# Fitting a nanobody to a Cren protein

A surface that mixes exposed backbone with charges of both signs poses an awkward chemical problem: whatever covers it must make up for the water it displaces. This site on a Cren protein from Ignisphaera aggregans was such a surface. It included a turn around A14, D15 and G16, a strand from V50 to R52, and a helical region carrying E53, D54, D58, K61 and Y65.

Target sequence: MGLKHKKYIYVARADGYYVKIRVLKSRTDEESRYMVIGPKVREPPLNAQVIREDQLPDKIKTELYTV

Starting nanobody (VHH): EVQLQASGGGLVQAGGSLRLSCAASGRITSSTNVAWFRQAPGKEREFVTAIDGSSGFPSYTDSVKGRFTISRDNAKNTVYLEMNSLKPEDTAVYYCATTEFRLSSSTNRWYVYFYWGQGTQVTVSS

Co-folded model of the target and the binder:
Amino acid sequence: MGLKHKKYIYVARADGYYVKIRVLKSRTDEESRYMVIGPKVREPPLNAQVIREDQLPDKIKTELYTV
Amino acid sequence: EVQLQASGGGLVQAGGSLRLSCAASGRITSSTNVAWFRQAPGKEREFVTAIDGSSGFPSYTDSVKGRFTISRDNAKNTVYLEMNSLKPEDTAVYYCATTEFRLSSSTNRWYVYFYWGQGTQVTVSS
């Protein structure tokens, strides 16, 4: 079990919402490294890490807007 | 402040098409998206679509996917929204905006800052 391989962060979308994603740090392929969790929220949790959507692969950016 | 001008709205029959334009007075940087929002009477403004300033990658809300297409002409500093297969529920004032990702120095977290343009009315009759 990879107890240190999962990390949850938030992504700032261009529309001002934030989406929870899972980062699978052990994955070397960039498109498989991220999993969109959701739901979208107006404010991320206090102390959560927040990145911008253009730091993500195009496939993941598309998935951000399905939630 | 950025000056944006949305135009191209009008009255159209259900199933019809319109093309909206959003002209910006200044250059859009590689960190800046241009987005369309809409607001129907009595409802809050909602996101429709955005185009990434540097890559041109589009994002769409689910209700418009396959019907609306956003594009950019960097030479004219203009963003277009082609709306096809229009429905009465698409009736709204459409606004274009620039959206900028900014980093808070106090929290080290990204957030989005908006610059709004004037709106254009789209009315879809059944």

Every structure here was computed, and the shifts in binding reflect a model's assessment of each interface rather than a measurement. Numbering is sequential along each chain, not by an antibody scheme. All changes were to the nanobody, each variant being built on and compared with the parent, the best design up to then.

## 1. F57->P

F57->P, in CDR2, was predicted to destabilize the complex severely. The phenylalanine had rested against target D58 and K61, and with proline no reliable binding arrangement emerged. Proline removes the broad ring and restricts the backbone, and either could have mattered. The starting design remained the parent.

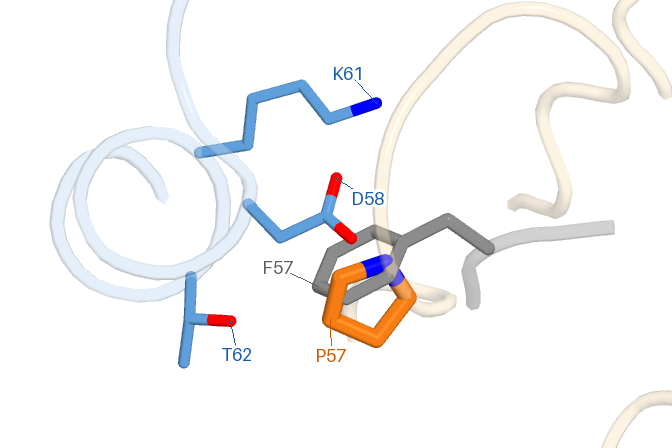
F57->P laid onto the earlier pose near target D58, K61 and T62, with the old side chain gray, the new one orange and target residues blue. These views use one predicted model apiece and draw its polar contacts as dashes; the description keeps to bonds found in a majority of the models.

## 2. S55->R

With S55->R, also in CDR2, computed binding went up. Serine had only grazed target K61. Arginine formed a salt bridge with target D58 and hydrogen bonds to the target backbone at D54 and L56, which apparently outweighed sitting near the positive K61. Elsewhere, binder N33 left target A14, and binder D52 no longer crowded the like-charged target D54. This became the parent.

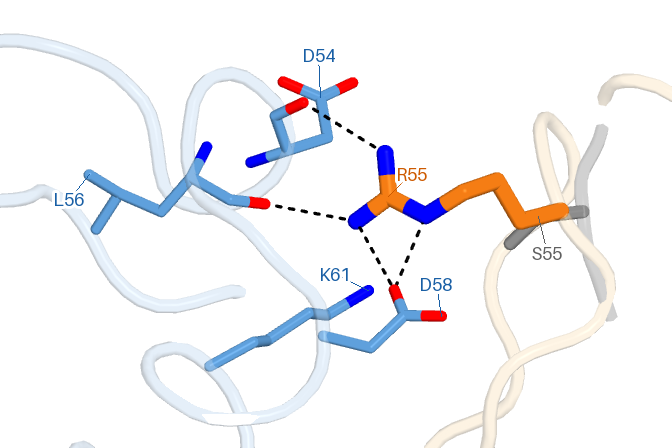
S55->R with target D54, L56, D58 and K61.

## 3. F57->L

F57->L was predicted to be tolerated, with little change either way. Leucine covered target D58 and K61 as the ring had and added a backbone hydrogen bond to K61, while binder R55 lost its bond to target D54. A nonpolar side chain seemed sufficient here, aromatic or not. The parent kept F57.

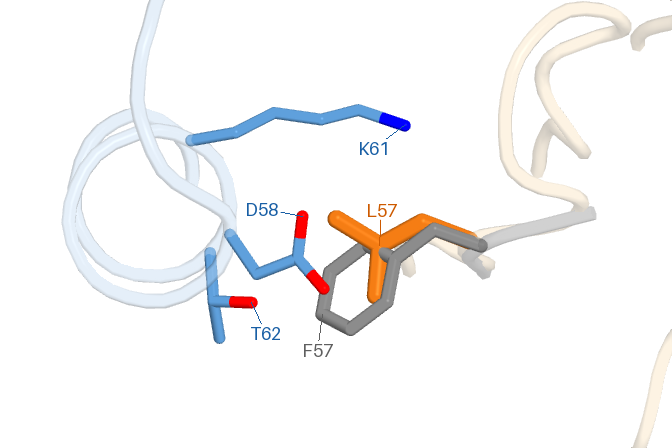
F57->L with target D58, K61 and T62.

## 4. V34->F + T99->L

Together, V34->F + T99->L were predicted to stabilize the complex. In CDR3, leucine settled against target A14, which threonine had scarcely reached, a natural match for alanine's methyl group. Position 34, in CDR1, had no consistent target contact before or after, but it could have acted indirectly, so neither change earned sole credit. Both were carried forward, although binder F101 lost contact with target A14 and binder R109 lost its bond to the target's A48 backbone.

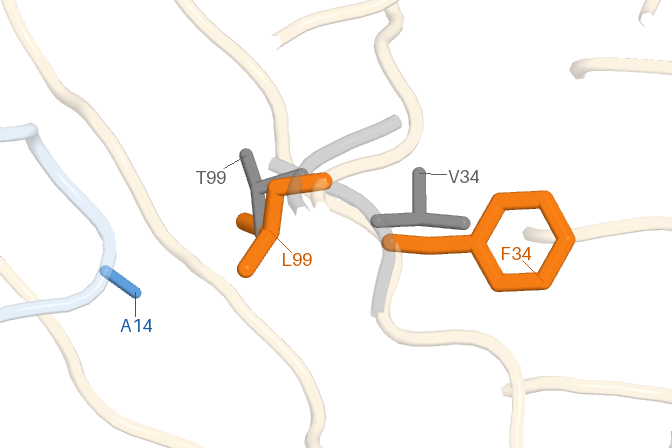
T99->L and V34->F, with target A14.

## 5. F57->Y + L99->D + F114->M

Computed binding fell sharply with F57->Y + L99->D + F114->M, and all three were dropped. The original residues had covered target D58 and K61 (F57), A14 (L99), and D15 and G16 (F114, in CDR3). The variant could not be placed with confidence. An aspartate against A14 would be costly to strip of water, though that was only one possible cause.

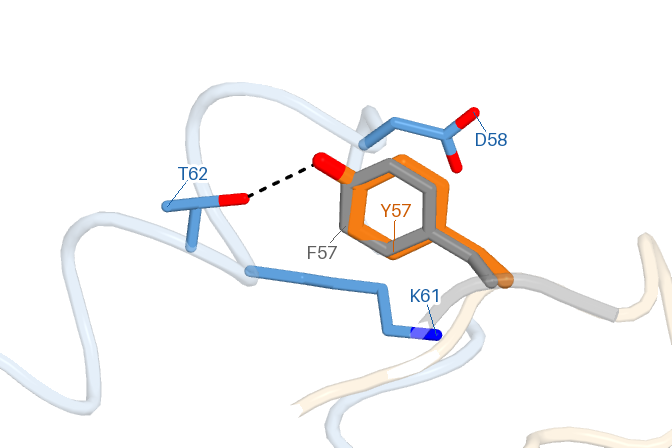
F57->Y with target D58, K61 and T62.

## 6. F101->Q

F101->Q, in CDR3, was predicted to be very damaging. The ring had spanned target A12, R13, R52 and E53, whereas glutamine reached only R52. Binder V112 also came away from target G16, and new contacts from binder F47, R109 and W110 did not compensate. A broad, flat side chain probably bridged these two target segments better than a flexible amide could. F101 stayed.

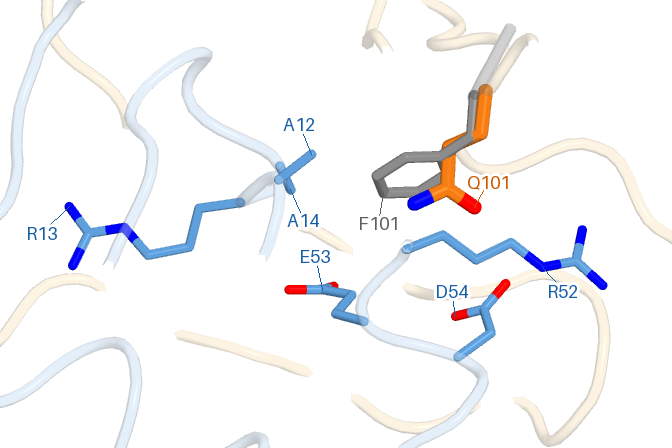
F101->Q with target A12, R13, A14, R52, E53 and D54.

## 7. R55->D + W110->Y

For R55->D + W110->Y, computed binding dropped steeply, and the pair was set aside. Aspartate gained a salt bridge with target K61, but gave up arginine's backbone bonds and put a negative charge beside target D58. In CDR3, tyrosine kept tryptophan's packing on target V50, I51 and R52, exchanging a backbone bond to target Y18 for a hydrogen bond to R52. The charge reversal looked the likelier cause, though it was not tested alone.

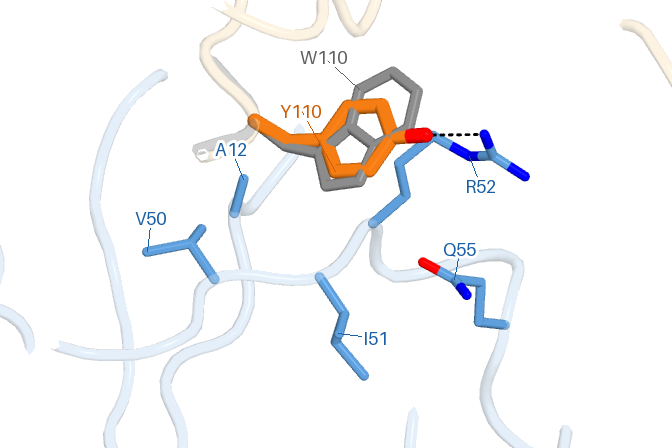
W110->Y with target A12, V50, I51, R52 and Q55.

## 8. F57->K + F101->Y

The combination F57->K + F101->Y was predicted to destabilize the complex greatly. Lysine made a salt bridge with target D58 but left K61, and nearby binder R55 lost its backbone bonds. Tyrosine held target A12 and R52 but not R13 or E53. Either loss of coverage might have outweighed the new ion pair and the extra backbone bonds from binder R109. The parent stood.

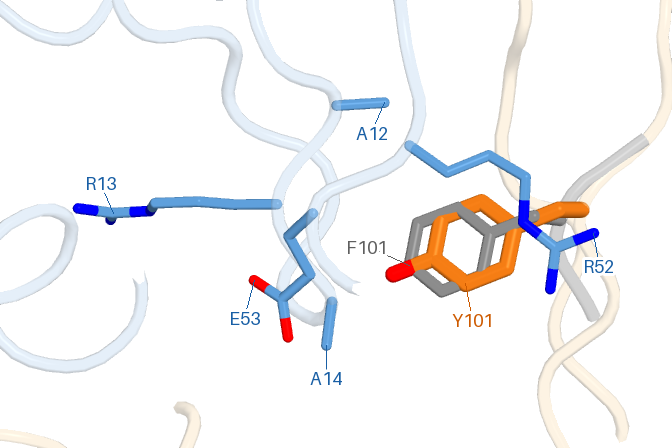
F101->Y with target A12, R13, A14, R52 and E53.

## 9. F114->I

F114->I sent computed binding far down and was not kept. Phenylalanine had lain across target D15 and G16, while isoleucine touched only D15, and binder F101 slipped off target R13. Binder W110 gained a backbone bond to target V50, to little avail. Glycine leaves its backbone exposed, and a flat ring plausibly covers that better than a branched chain.

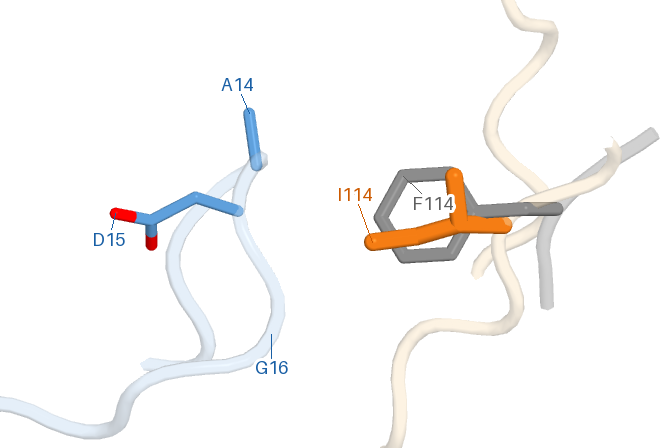
F114->I with target A14, D15 and G16.

## 10. R55->Y + F57->N

In CDR2, R55->Y + F57->N was predicted to be highly damaging. Tyrosine found no lasting contact, forfeiting arginine's salt bridge to target D58 and its backbone bonds. Asparagine replaced the ring's packing with hydrogen bonds to target D58 and K61, and binder F101 lost target R13. Exposed hydrogen bonds compete with water and may have been a poor substitute. Neither change was retained.

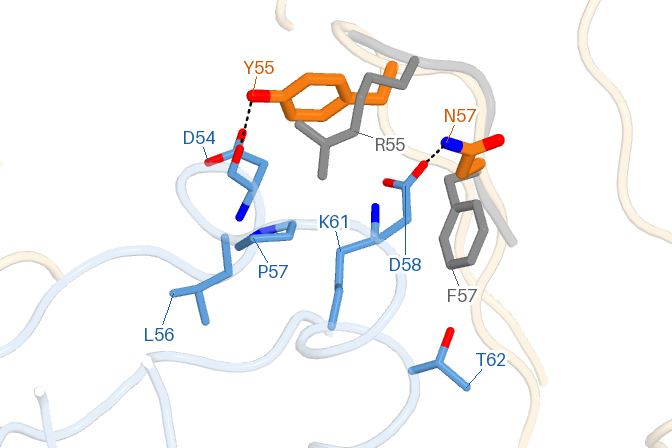
R55->Y and F57->N with target D54, L56, P57, D58, K61 and T62.

## 11. D52->A + F101->W + W110->Y

D52->A + F101->W + W110->Y was predicted to be advantageous. Tryptophan at 101 hydrogen-bonded to the target's A12 backbone and lay against A14, R52, E53 and D54, leaving R13. Its indole offers both a wide face and a hydrogen-bond donor. Tyrosine at 110 kept the packing on target V50 to R52 and again traded the Y18 bond for one to R52.

In CDR2, alanine gave up binder D52's salt bridge with target K61, but also removed a negative charge near an acidic patch. Binder R55 lost its backbone bonds. The individual contributions were unresolved, and all three changes entered the new parent.

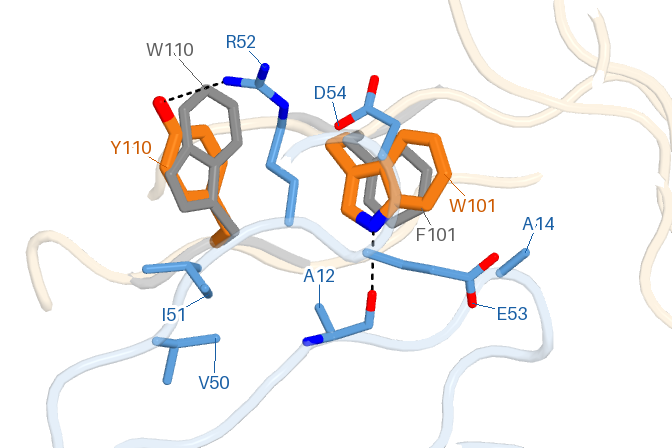
F101->W and W110->Y with target A12, A14, V50, I51, R52, E53 and D54.

## 12. A50->E + W101->R

Computed binding plunged with A50->E + W101->R, and both were discarded. Binder A50, in CDR2, had just brushed target A14, while W101 had bridged the target's A12 backbone and its R52 to D54 stretch. No dependable pose remained to inspect. Glutamate may have come too close to target D15, or arginine to target R52.

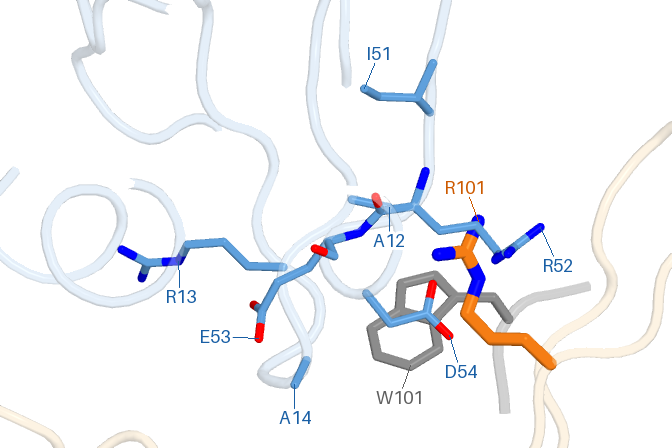
W101->R laid onto the earlier pose near target A12, R13, A14, I51, R52, E53 and D54.

## 13. Y110->W

The reversal Y110->W left computed binding essentially level. Tryptophan packed on target V50, I51 and R52 without tyrosine's hydrogen bond to R52, so that bond appeared dispensable. This also suggested that variant 11 owed its gain to position 52, position 101 or both. The parent kept Y110.

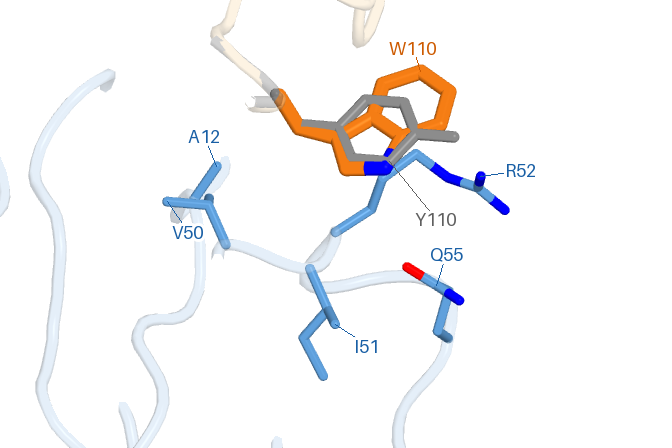
Y110->W with target A12, V50, I51, R52 and Q55.

## 14. Y111->F

Y111->F, in CDR3, was predicted to make no appreciable difference. Both rings made only glancing contact with target Y18, so the hydroxyl seemed to contribute little at this edge of the interface. The change was not adopted.

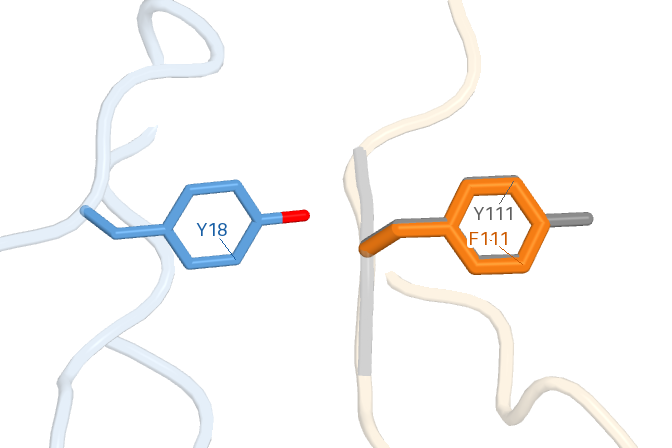
Y111->F with target Y18.

## 15. F57->N + S59->A + Y110->V

With F57->N + S59->A + Y110->V, the complex was predicted to be far less stable. The changes shrank the residues lying on target D58 and K61 (F57), Y65 (S59, in CDR2) and V50 to R52 (Y110). Thinning several contacts at once may explain why no convincing pose was found, but no single change could be blamed. The parent was unchanged.

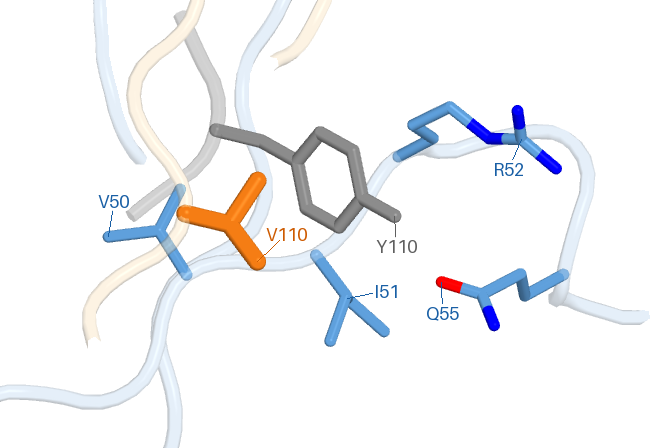
Y110->V with target V50, I51, R52 and Q55.

## 16. Y110->Q

Y110->Q lowered computed binding. Glutamine still lay along target V50, I51 and R52, with a backbone bond to target Y18 in place of the hydrogen bond to R52. Binder R109 gained contact with target P44, while binder F114 lost target G16. Since tryptophan had managed without the R52 bond, the missing aromatic surface was the more plausible cost. Y110 stayed.

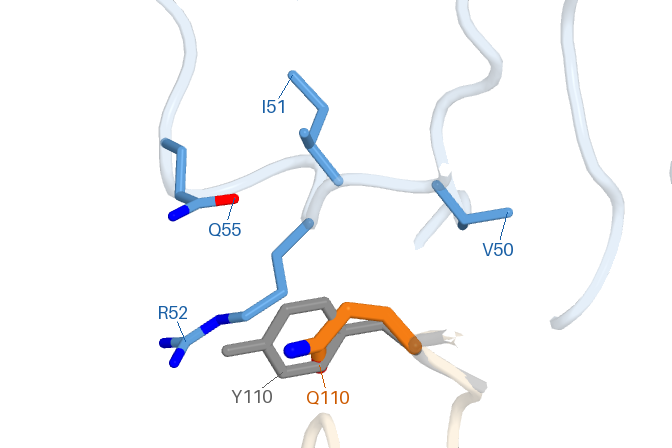
Y110->Q with target V50, I51, R52 and Q55.

## 17. V112->A

Trimming CDR3 with V112->A was predicted to be severely damaging. Valine had covered target G16, whereas alanine touched A14 instead. Binder W101 shifted onto target A12 and R13, losing its backbone hydrogen bond and its contact with D54. Valine may therefore have both filled space and helped seat the tryptophan. It remained in the parent.

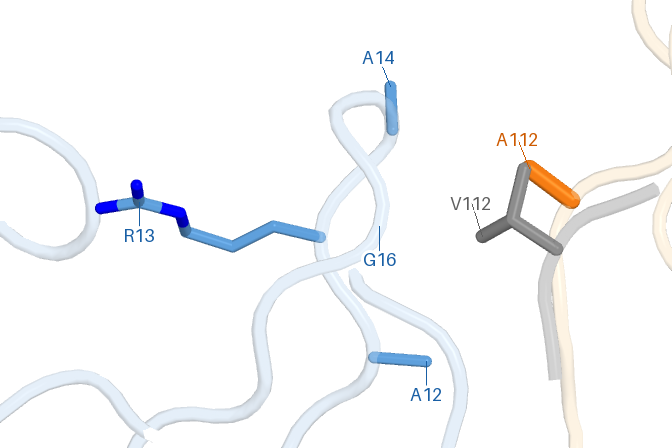
V112->A with target A12, R13, A14 and G16.

## 18. F57->W + L99->R + Y110->A

Under F57->W + L99->R + Y110->A, computed binding went down drastically, and none was kept. The variant put a larger ring where F57 had met target D58 and K61, a charge where L99 had met target A14, and a methyl where Y110 had covered the target strand. With the pose uncertain, crowding, buried charge and lost packing were all possible explanations.

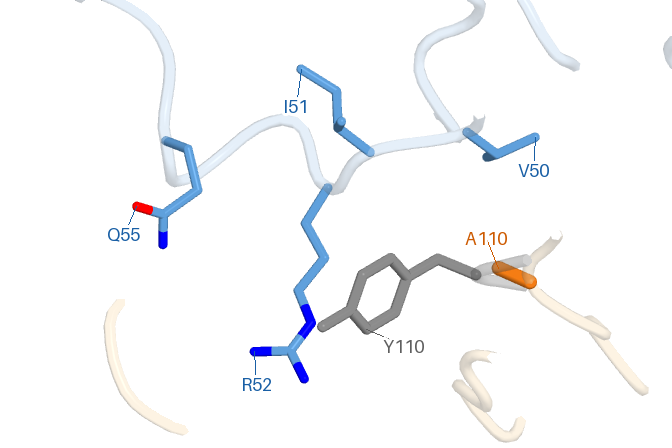
Y110->A with target V50, I51, R52 and Q55.

## 19. F57->Y + Y110->P + F114->R

F57->Y + Y110->P + F114->R was predicted to destabilize the complex heavily, and the parent stood. The old rings had covered target D58 and K61, V50 to R52, and D15 and G16, respectively, and their replacements yielded no trustworthy arrangement. Proline may have distorted CDR3, or arginine may have fitted the target's turn poorly despite the negative D15.

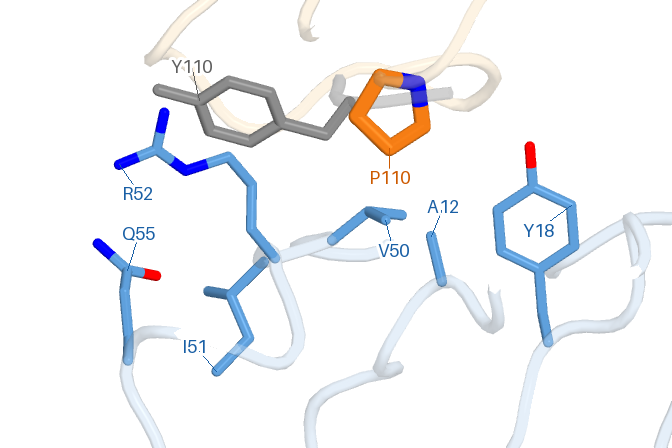
Y110->P with target A12, Y18, V50, I51, R52 and Q55.

## What the predictions favor

The best design was variant 11, carrying V34->F + D52->A + S55->R + T99->L + F101->W + W110->Y. Its interface was modelled with confidence, and its computed binding was far above that of the start.

Final nanobody: EVQLQASGGGLVQAGGSLRLSCAASGRITSSTNFAWFRQAPGKEREFVTAIAGSRGFPSYTDSVKGRFTISRDNAKNTVYLEMNSLKPEDTAVYYCATLEWRLSSSTNRYYVYFYWGQGTQVTVSS

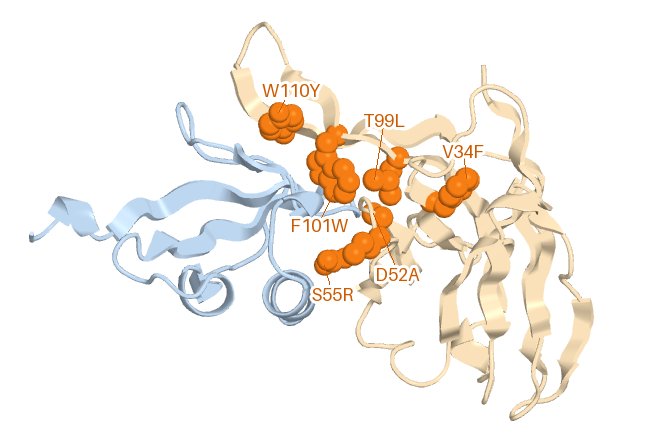
The whole final complex, with the target pale blue, the binder pale orange and side chains that differ from the start as orange spheres.

The predictions favored close nonpolar coverage of the target's A12 to G16 segment: a large aromatic at binder 101 reaching across to target R52 and E53, valine at 112 and phenylalanine at 114. Leucine at 99 accompanied a gain, though only as part of a pair. Along target V50 to R52, binder 110 did best with tyrosine or tryptophan.

At the target's helix, they favored arginine at binder 55 opposite D58, with phenylalanine or leucine at 57 across D58 and K61. Binder E44 paired with target R42, F47 lay on target D15 and Y65, S59 on Y65, and R109 on V50 and the P45 backbone, but none of these was tested alone.

The changes to avoid, by these predictions, were proline at 57, glutamine at 101 or 110, alanine at 112 and isoleucine at 114. New charges at 50, 57, 99, 101 or 114, and aspartate at 55, also fared badly, though always alongside other changes. Despite its many charges, this target mostly called for well-fitted rings and nonpolar side chains, supported by a well-placed arginine.